User: How does a binder hold a helical surface where small greasy patches lie among charged side chains? My target is the bacterial UPF0223 protein BL05148, and the binder is an antibody Fv.

Target: MEEGYQYPMNEDWSTEEAIDVISFFQAVELAYEKGVERDVLMSAYRRFKEIVPGKAEEKKLCSQFEEASDYSPYQAVKKAKEQTEDTKIKM

Starting Fv: VH: QVQLVQSGAEVKKPGSSVKVSCKASGYTFDTFSISWVRQAPGQGLEWMGRIIDRFGYKNYAQKFQGRVTITADKSTSTAYMELSSLRSEDTAVYYCARGYIIVRLPANLQYWGQGTTVTVSS VL: QSVLTQPPSASGTPGQRVTISCSGSSSNIGRGVVNWYQQLPGTAPKLLIYDNDYRHRGVPDRFSGSKSGTSASLAISGLQSEDEADYYCAAYDSSTKSGVFGGGIKLTVL

The two are predicted to dock like this:
Amino acid sequence: MEEGYQYPMNEDWSTEEAIDVISFFQAVELAYEKGVERDVLMSAYRRFKEIVPGKAEEKKLCSQFEEASDYSPYQAVKKAKEQTEDTKIKM
Amino acid sequence: QVQLVQSGAEVKKPGSSVKVSCKASGYTFDTFSISWVRQAPGQGLEWMGRIIDRFGYKNYAQKFQGRVTITADKSTSTAYMELSSLRSEDTAVYYCARGYIIVRLPANLQYWGQGTTVTVSS
Amino acid sequence: QSVLTQPPSASGTPGQRVTISCSGSSSNIGRGVVNWYQQLPGTAPKLLIYDNDYRHRGVPDRFSGSKSGTSASLAISGLQSEDEADYYCAAYDSSTKSGVFGGGIKLTVL
């Protein structure tokens, strides 16, 4: 069990924003580990996009997370988007 | 299957406190928040507050600030809501509900307990 | 006084389409998402619609949600007698940093 990485962070985020970004990355972790409910992951992603609306910054943050964790936020969200019902996402 | 089971009905006197429990099962407890919502007889739903135990984050509706305390015990997968200085208008059904660990989304409440009736009378 | 405003009641006949409204402000619906709850008599509320327009697991596709500006709507097509219930909108309100519910609307199926 690897616990030695930090989540990508932007010091301009409020405490609420920082928590909500971390919660998105933790939903991605759940998708790769035990599985995550589709609505949880998609709602977390929608909130993440409200905080990080630009594609360039999204790619940067998701790449930093993937480099640290080996988990792909892109692949998890893509799998969730491809499903038509709120079922568990397991990568 | 996700299940939230609440403690039984309570009858209380004005000025006392009540503590309602909510035992969660069917999921990893700290991957979700617990919110508390009440409903007085014949009235609508009223959001009271929540705990996002993973982040040590709590917030309460202004109306209840100073009277409500929400806690959680990960080891027993149980959340608690304590309401102090009870008045007759606190008579209601109190629900716990599982939500996301997203601060901005306190009203995404996927699964609800059965409710706990609290009656405040002299 | 609910932060989110709903009419107290609505009615329809089986087979009709009814629309249930919810009015808020720029501090809640205008900046965020709206969820919808159904409460059958004597039971706990049940999530119907999350994040404006997504149906929760097991909710029939005759229920749909939408949002425009500071207002939201729940539409029920093909109205059935079992749809007789109370309906609540819910959102985050940034001015109070709290979840908020509408006052609820009692839907009667005639």

Model: It has to cover those patches while leaving each charge a partner or access to water. All structures and binding outcomes here are computed, not measured. H: and L: mark the binder's heavy and light chains, target residues have no prefix, and numbering is sequential along each chain. Each design is compared with the reference, the best so far.

User: True or false: H:I102->R with L:Y54->Q strengthens binding.

Model: False; predicted binding gets far weaker. H:I102 rests against D20, A44 and R47, while L:Y54 only grazes R46. The variant has no reliable pose. Arginine may be repelled by R47, though neither swap is tested alone.

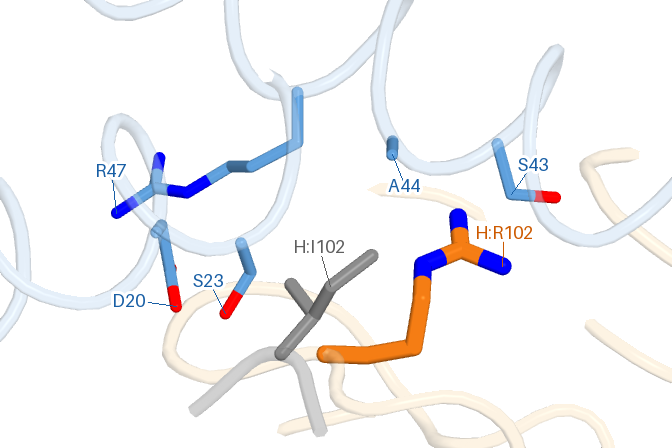
H:I102->R overlaid on the reference pose near D20, A44 and R47, with the old side chain gray, the new orange and target residues blue. Dashes in these pictures mark polar contacts in a single prediction; a bond that most other predictions lack is treated as absent in the text.

User: How does H:F55->T with L:H56->N look for binding?

Model: Poor; modelled binding deteriorates. H:F55 covers I19 and I22, a hydrophobic patch that threonine seems too small to reach. L:N56 loses faint contact with D39 and D86, and hydrogen bonds to Q26, E37 and S43 disappear elsewhere.

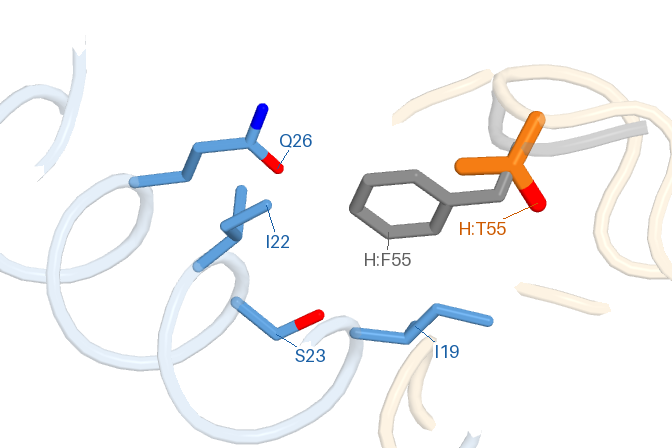
H:F55->T beside I19 and I22.

User: My colleague thinks H:V103->N with L:Y50->R binds more poorly than the reference. Is that true?

Model: Yes, far more poorly, by prediction. H:V103 lies against E16 and I19, with its backbone bonded to D20; the framework residue L:Y50 meets D39 and hydrogen-bonds to D86. No dependable pose emerges, so disrupted packing is only a plausible cause.

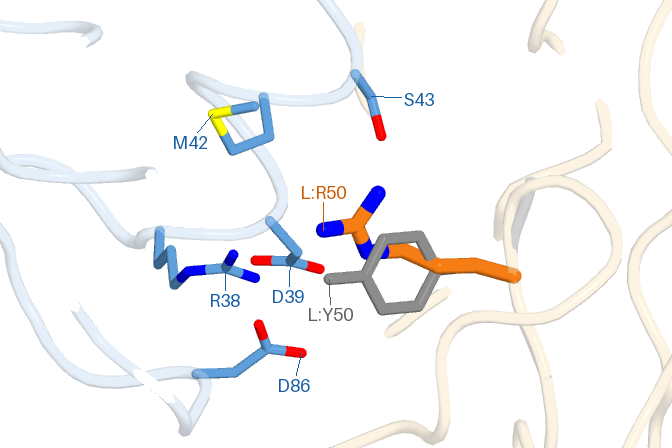
L:Y50->R overlaid on the reference pose near R38, D39 and D86.

User: Determine whether binding rises after H:F55->M with H:N108->R.

Model: No, it is predicted to fall sharply. Methionine still covers I19 and I22. H:R108 gains a salt bridge to D39 and a hydrogen bond to S43, but approaches the positive R46. Meanwhile H:Y100 loses its bond to S43 and H:L105 its packing there, suggesting that arginine unsettles CDR-H3.

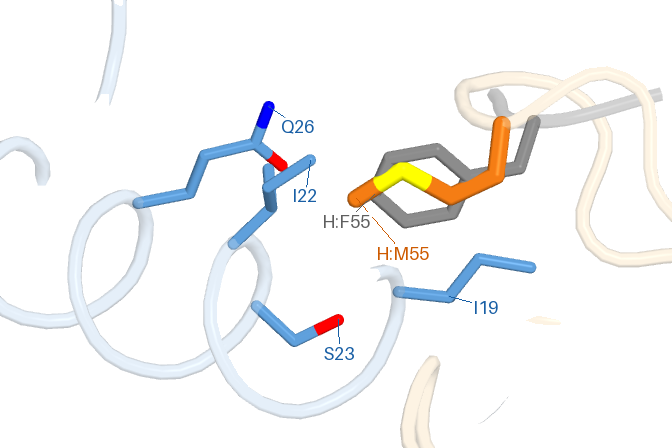
H:F55->M beside I19 and I22.

User: Would H:R54->S with H:R104->N hurt how this binder sticks?

Model: No, the prediction shows no real effect. Serine gives up a hydrogen bond to Q26. H:N104 keeps the backbone bond to D20 and replaces a like-charge encounter with R47 by a hydrogen bond. Loss and gain may cancel.

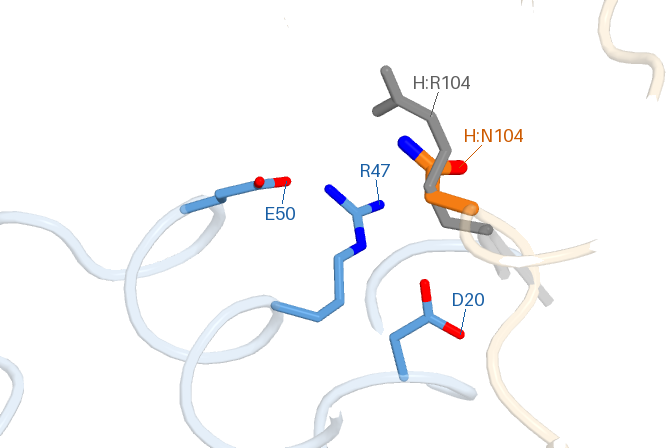
H:R104->N beside D20 and R47.

User: True or false: H:T28->A with L:-chain unchanged and H:L105->D strengthens binding.

Model: False; computed binding is much weaker. H:T28 only brushes K34, whereas H:L105 sits against S43. The variant cannot be placed confidently, but burying a charge where leucine sits is probably costly.

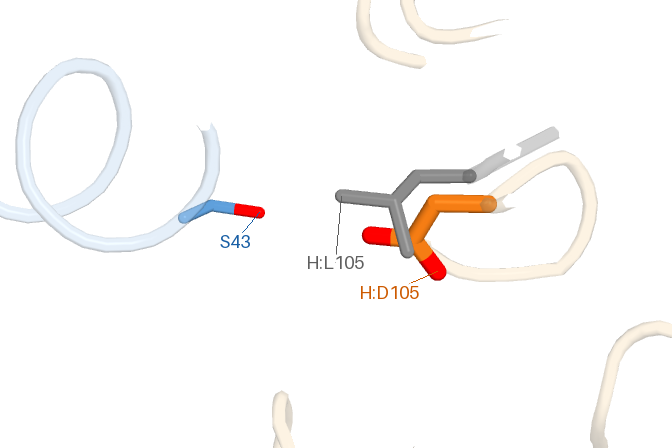
H:L105->D beside S43.

User: How does H:I102->D with H:V103->H look?

Model: Very poor; predicted binding deteriorates greatly. Both original side chains provide nonpolar packing around D20. There is no trustworthy pose, but aspartate could repel D20, and histidine may fit badly against I19.

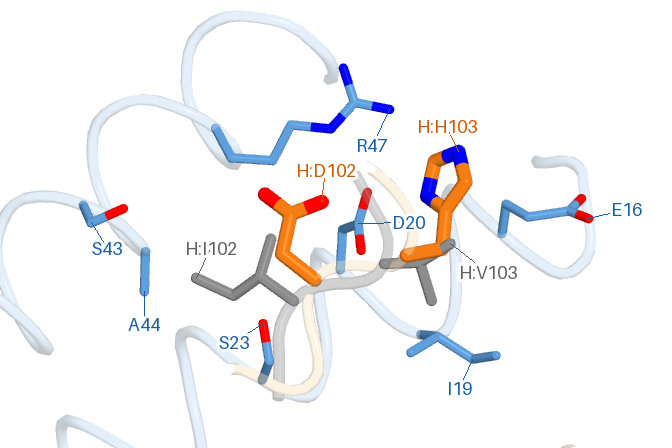
H:I102->D and H:V103->H near I19, D20 and R47.

User: Is my colleague right that L:Y50->W with L:R57->K binds more poorly?

Model: Yes, predicted binding is far worse. L:R57 scarcely reaches D86, while L:Y50 hydrogen-bonds to it. Tryptophan is bulkier and lacks tyrosine's hydroxyl, a possible explanation that remains uncertain without a settled pose. The starting Fv is still the reference.

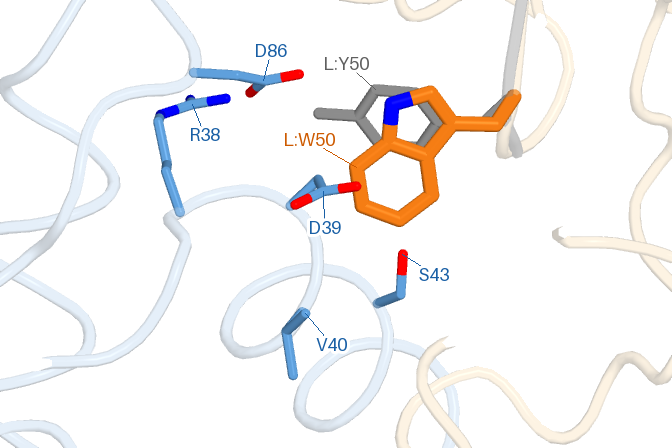
L:Y50->W overlaid on the reference pose near D39 and D86.

User: Determine whether binding rises after H:T31->K with H:R54->L.

Model: Yes, predicted binding rises, and this becomes the reference. H:T31 has no stable contact, but lysine pairs with E29, leans on L30 and hydrogen-bonds to Q26, which H:L54 now merely grazes. H:F32 also gains L30, and L:Y54 settles against R46. Lysine's reach may help, though the gain belongs to the pair.

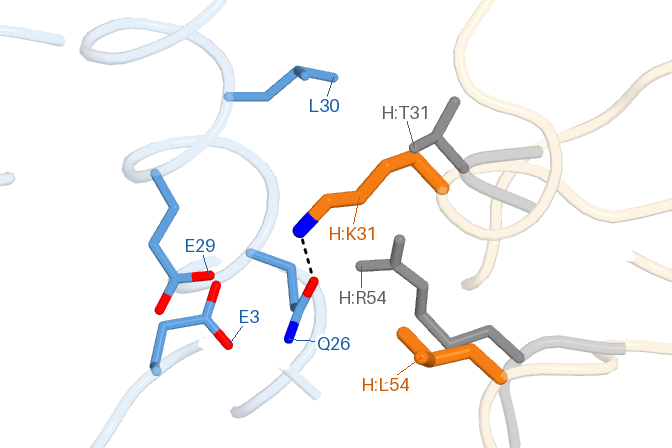
H:T31->K and H:R54->L near Q26, E29 and L30.

User: Would H:I52->L with L:S94->D hurt binding?

Model: No, it is actually expected to help, and both swaps carry forward. H:L52 just brushes I19, and L:D94, like the serine before it, makes no lasting contact. The contacts do not explain this gain.

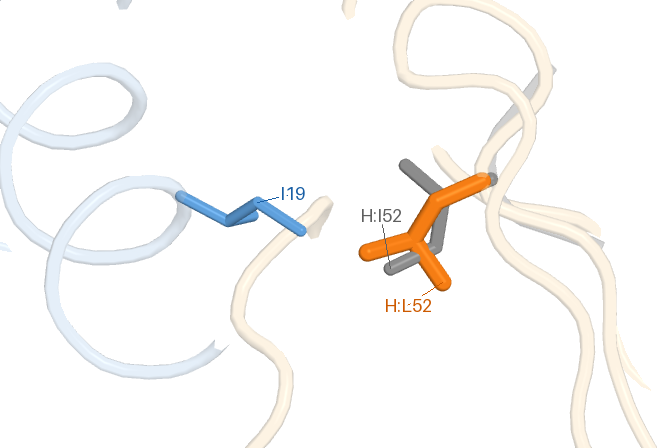
H:I52->L beside I19.

User: True or false: H:T28->N with H:I102->H strengthens binding.

Model: False; modelled binding gets much weaker. H:N28 loses only marginal contacts. H:H102 keeps A44 but trades D20 and R47 for S43. H:L105 loses its packing on S43 and L:D51 its salt bridge with R46, so the ring probably disturbs its neighbours.

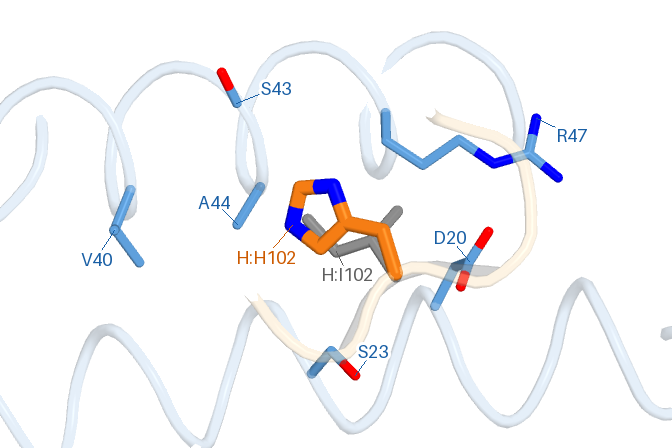
H:I102->H near D20, S43, A44 and R47.

User: How does H:K31->Q with L:H56->L look?

Model: Unremarkable, with predicted binding about the same, so the reference stays. Glutamine keeps L30 but loses the bonds to Q26 and E29, while L:L56 settles against D39, perhaps compensating.

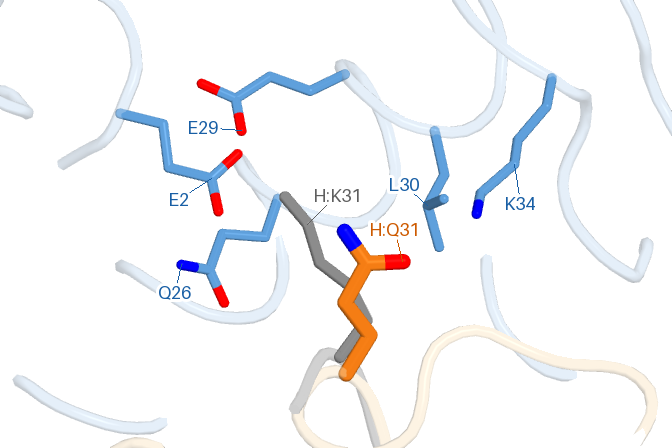
H:K31->Q near Q26, E29 and L30.

User: My colleague expects poorer binding from H:F32->R with L:D51->I. What is your opinion?

Model: The prediction agrees, by a large margin. H:F32 covers L30 and V40, while L:D51 bonds to S43 and pairs with R46. No convincing pose remains. Putting charge on a greasy patch and grease beside a charge could each contribute.

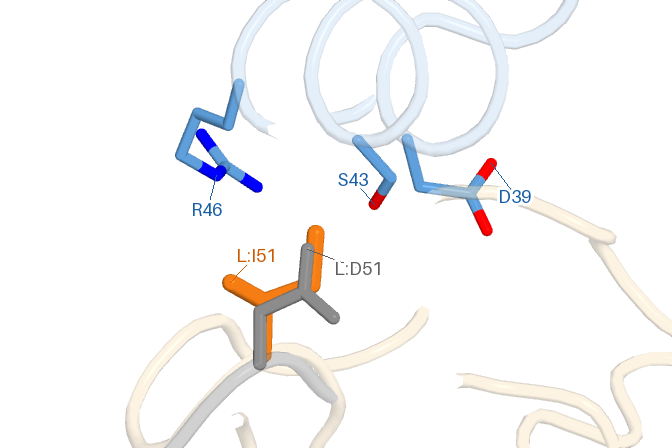
L:D51->I overlaid on the reference pose near S43 and R46.

User: Determine whether binding rises after H:I101->N with L:H56->F.

Model: Yes, computed binding rises, making this the reference. H:N101 loses packing on S23 but keeps the backbone bond. L:F56 lies against D39, which histidine hardly reaches. That may help, although leucine also reaches D39 in a design with no net gain.

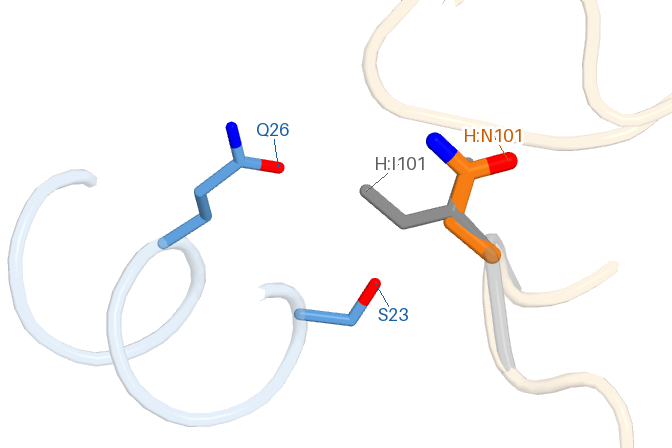
H:I101->N beside S23 and Q26.

User: Would L:D51->Q with L:R57->H hurt binding?

Model: No, little effect is predicted, and the reference stands. L:Q51 gives up the R46 salt bridge and S43 bond but hydrogen-bonds to the backbone of M42. L:H57 exchanges a backbone bond to D86 for packing on T87, and L:Y50 gains a bond to R38. This polar network seems able to rearrange.

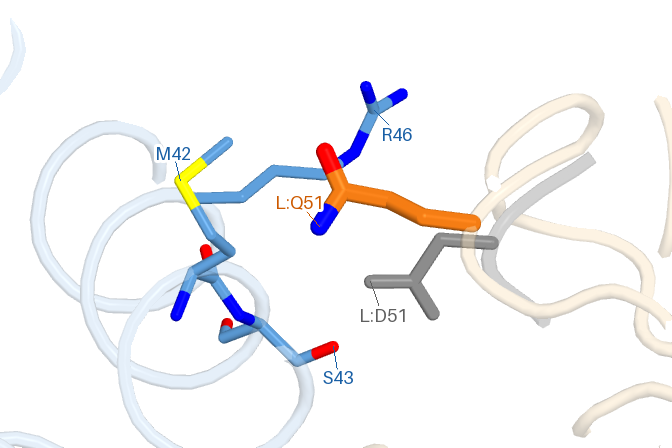
L:D51->Q near M42, S43 and R46.

User: True or false: H:K31->F with H:L54->T strengthens binding.

Model: False; predicted binding is essentially unchanged. In the current reference H:K31 only grazes Q26, so its earlier salt bridge appears impermanent. Phenylalanine rests on Q26 and L30, while H:T54, like leucine, hardly meets Q26.

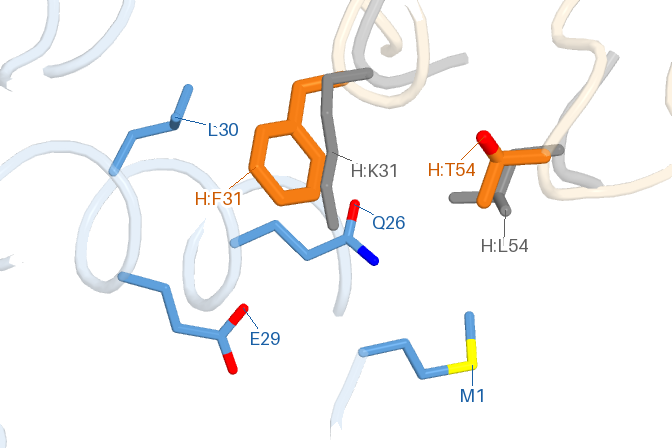
H:K31->F and H:L54->T near Q26, E29 and L30.

User: Which design is best overall, and what does this target want?

Model: The best carries H:T31->K, H:I52->L, H:R54->L, H:I101->N, L:H56->F and L:S94->D. It is predicted to bind far better than the start, with a confidently modelled interface.

Final Fv: VH: QVQLVQSGAEVKKPGSSVKVSCKASGYTFDKFSISWVRQAPGQGLEWMGRILDLFGYKNYAQKFQGRVTITADKSTSTAYMELSSLRSEDTAVYYCARGYNIVRLPANLQYWGQGTTVTVSS VL: QSVLTQPPSASGTPGQRVTISCSGSSSNIGRGVVNWYQQLPGTAPKLLIYDNDYRFRGVPDRFSGSKSGTSASLAISGLQSEDEADYYCAAYDDSTKSGVFGGGIKLTVL

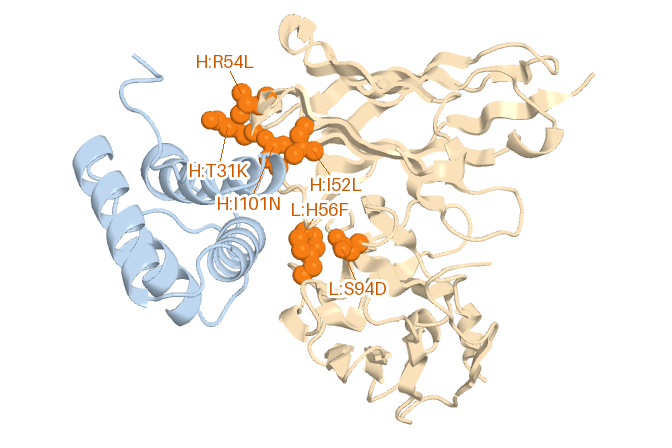
The final complex, target pale blue and binder pale orange, with side chains that differ from the start as orange spheres.

The predictions favor an aliphatic CDR-H3 centre: H:I102 against D20, A44 and R47, H:V103 against E16 and I19, and H:L105 against S43, with the loop's backbone bonded to D20 and S23. Aromatics surround it, with H:F55 on I19 and I22, H:F32 and H:Y100 on V40, and L:Y50 and L:F56 on D39. H:R98 pairs with E37 and L:D51 with R46, although a design with L:Q51 does comparably. Heavy positions 31 and 54 tolerate varied side chains.

Because all swaps come in pairs, individual blame is inferred, but the predictions favor avoiding charged or polar replacements in that aliphatic centre, extra positive charge near R46, and changes to H:F32, H:F55 or L:Y50.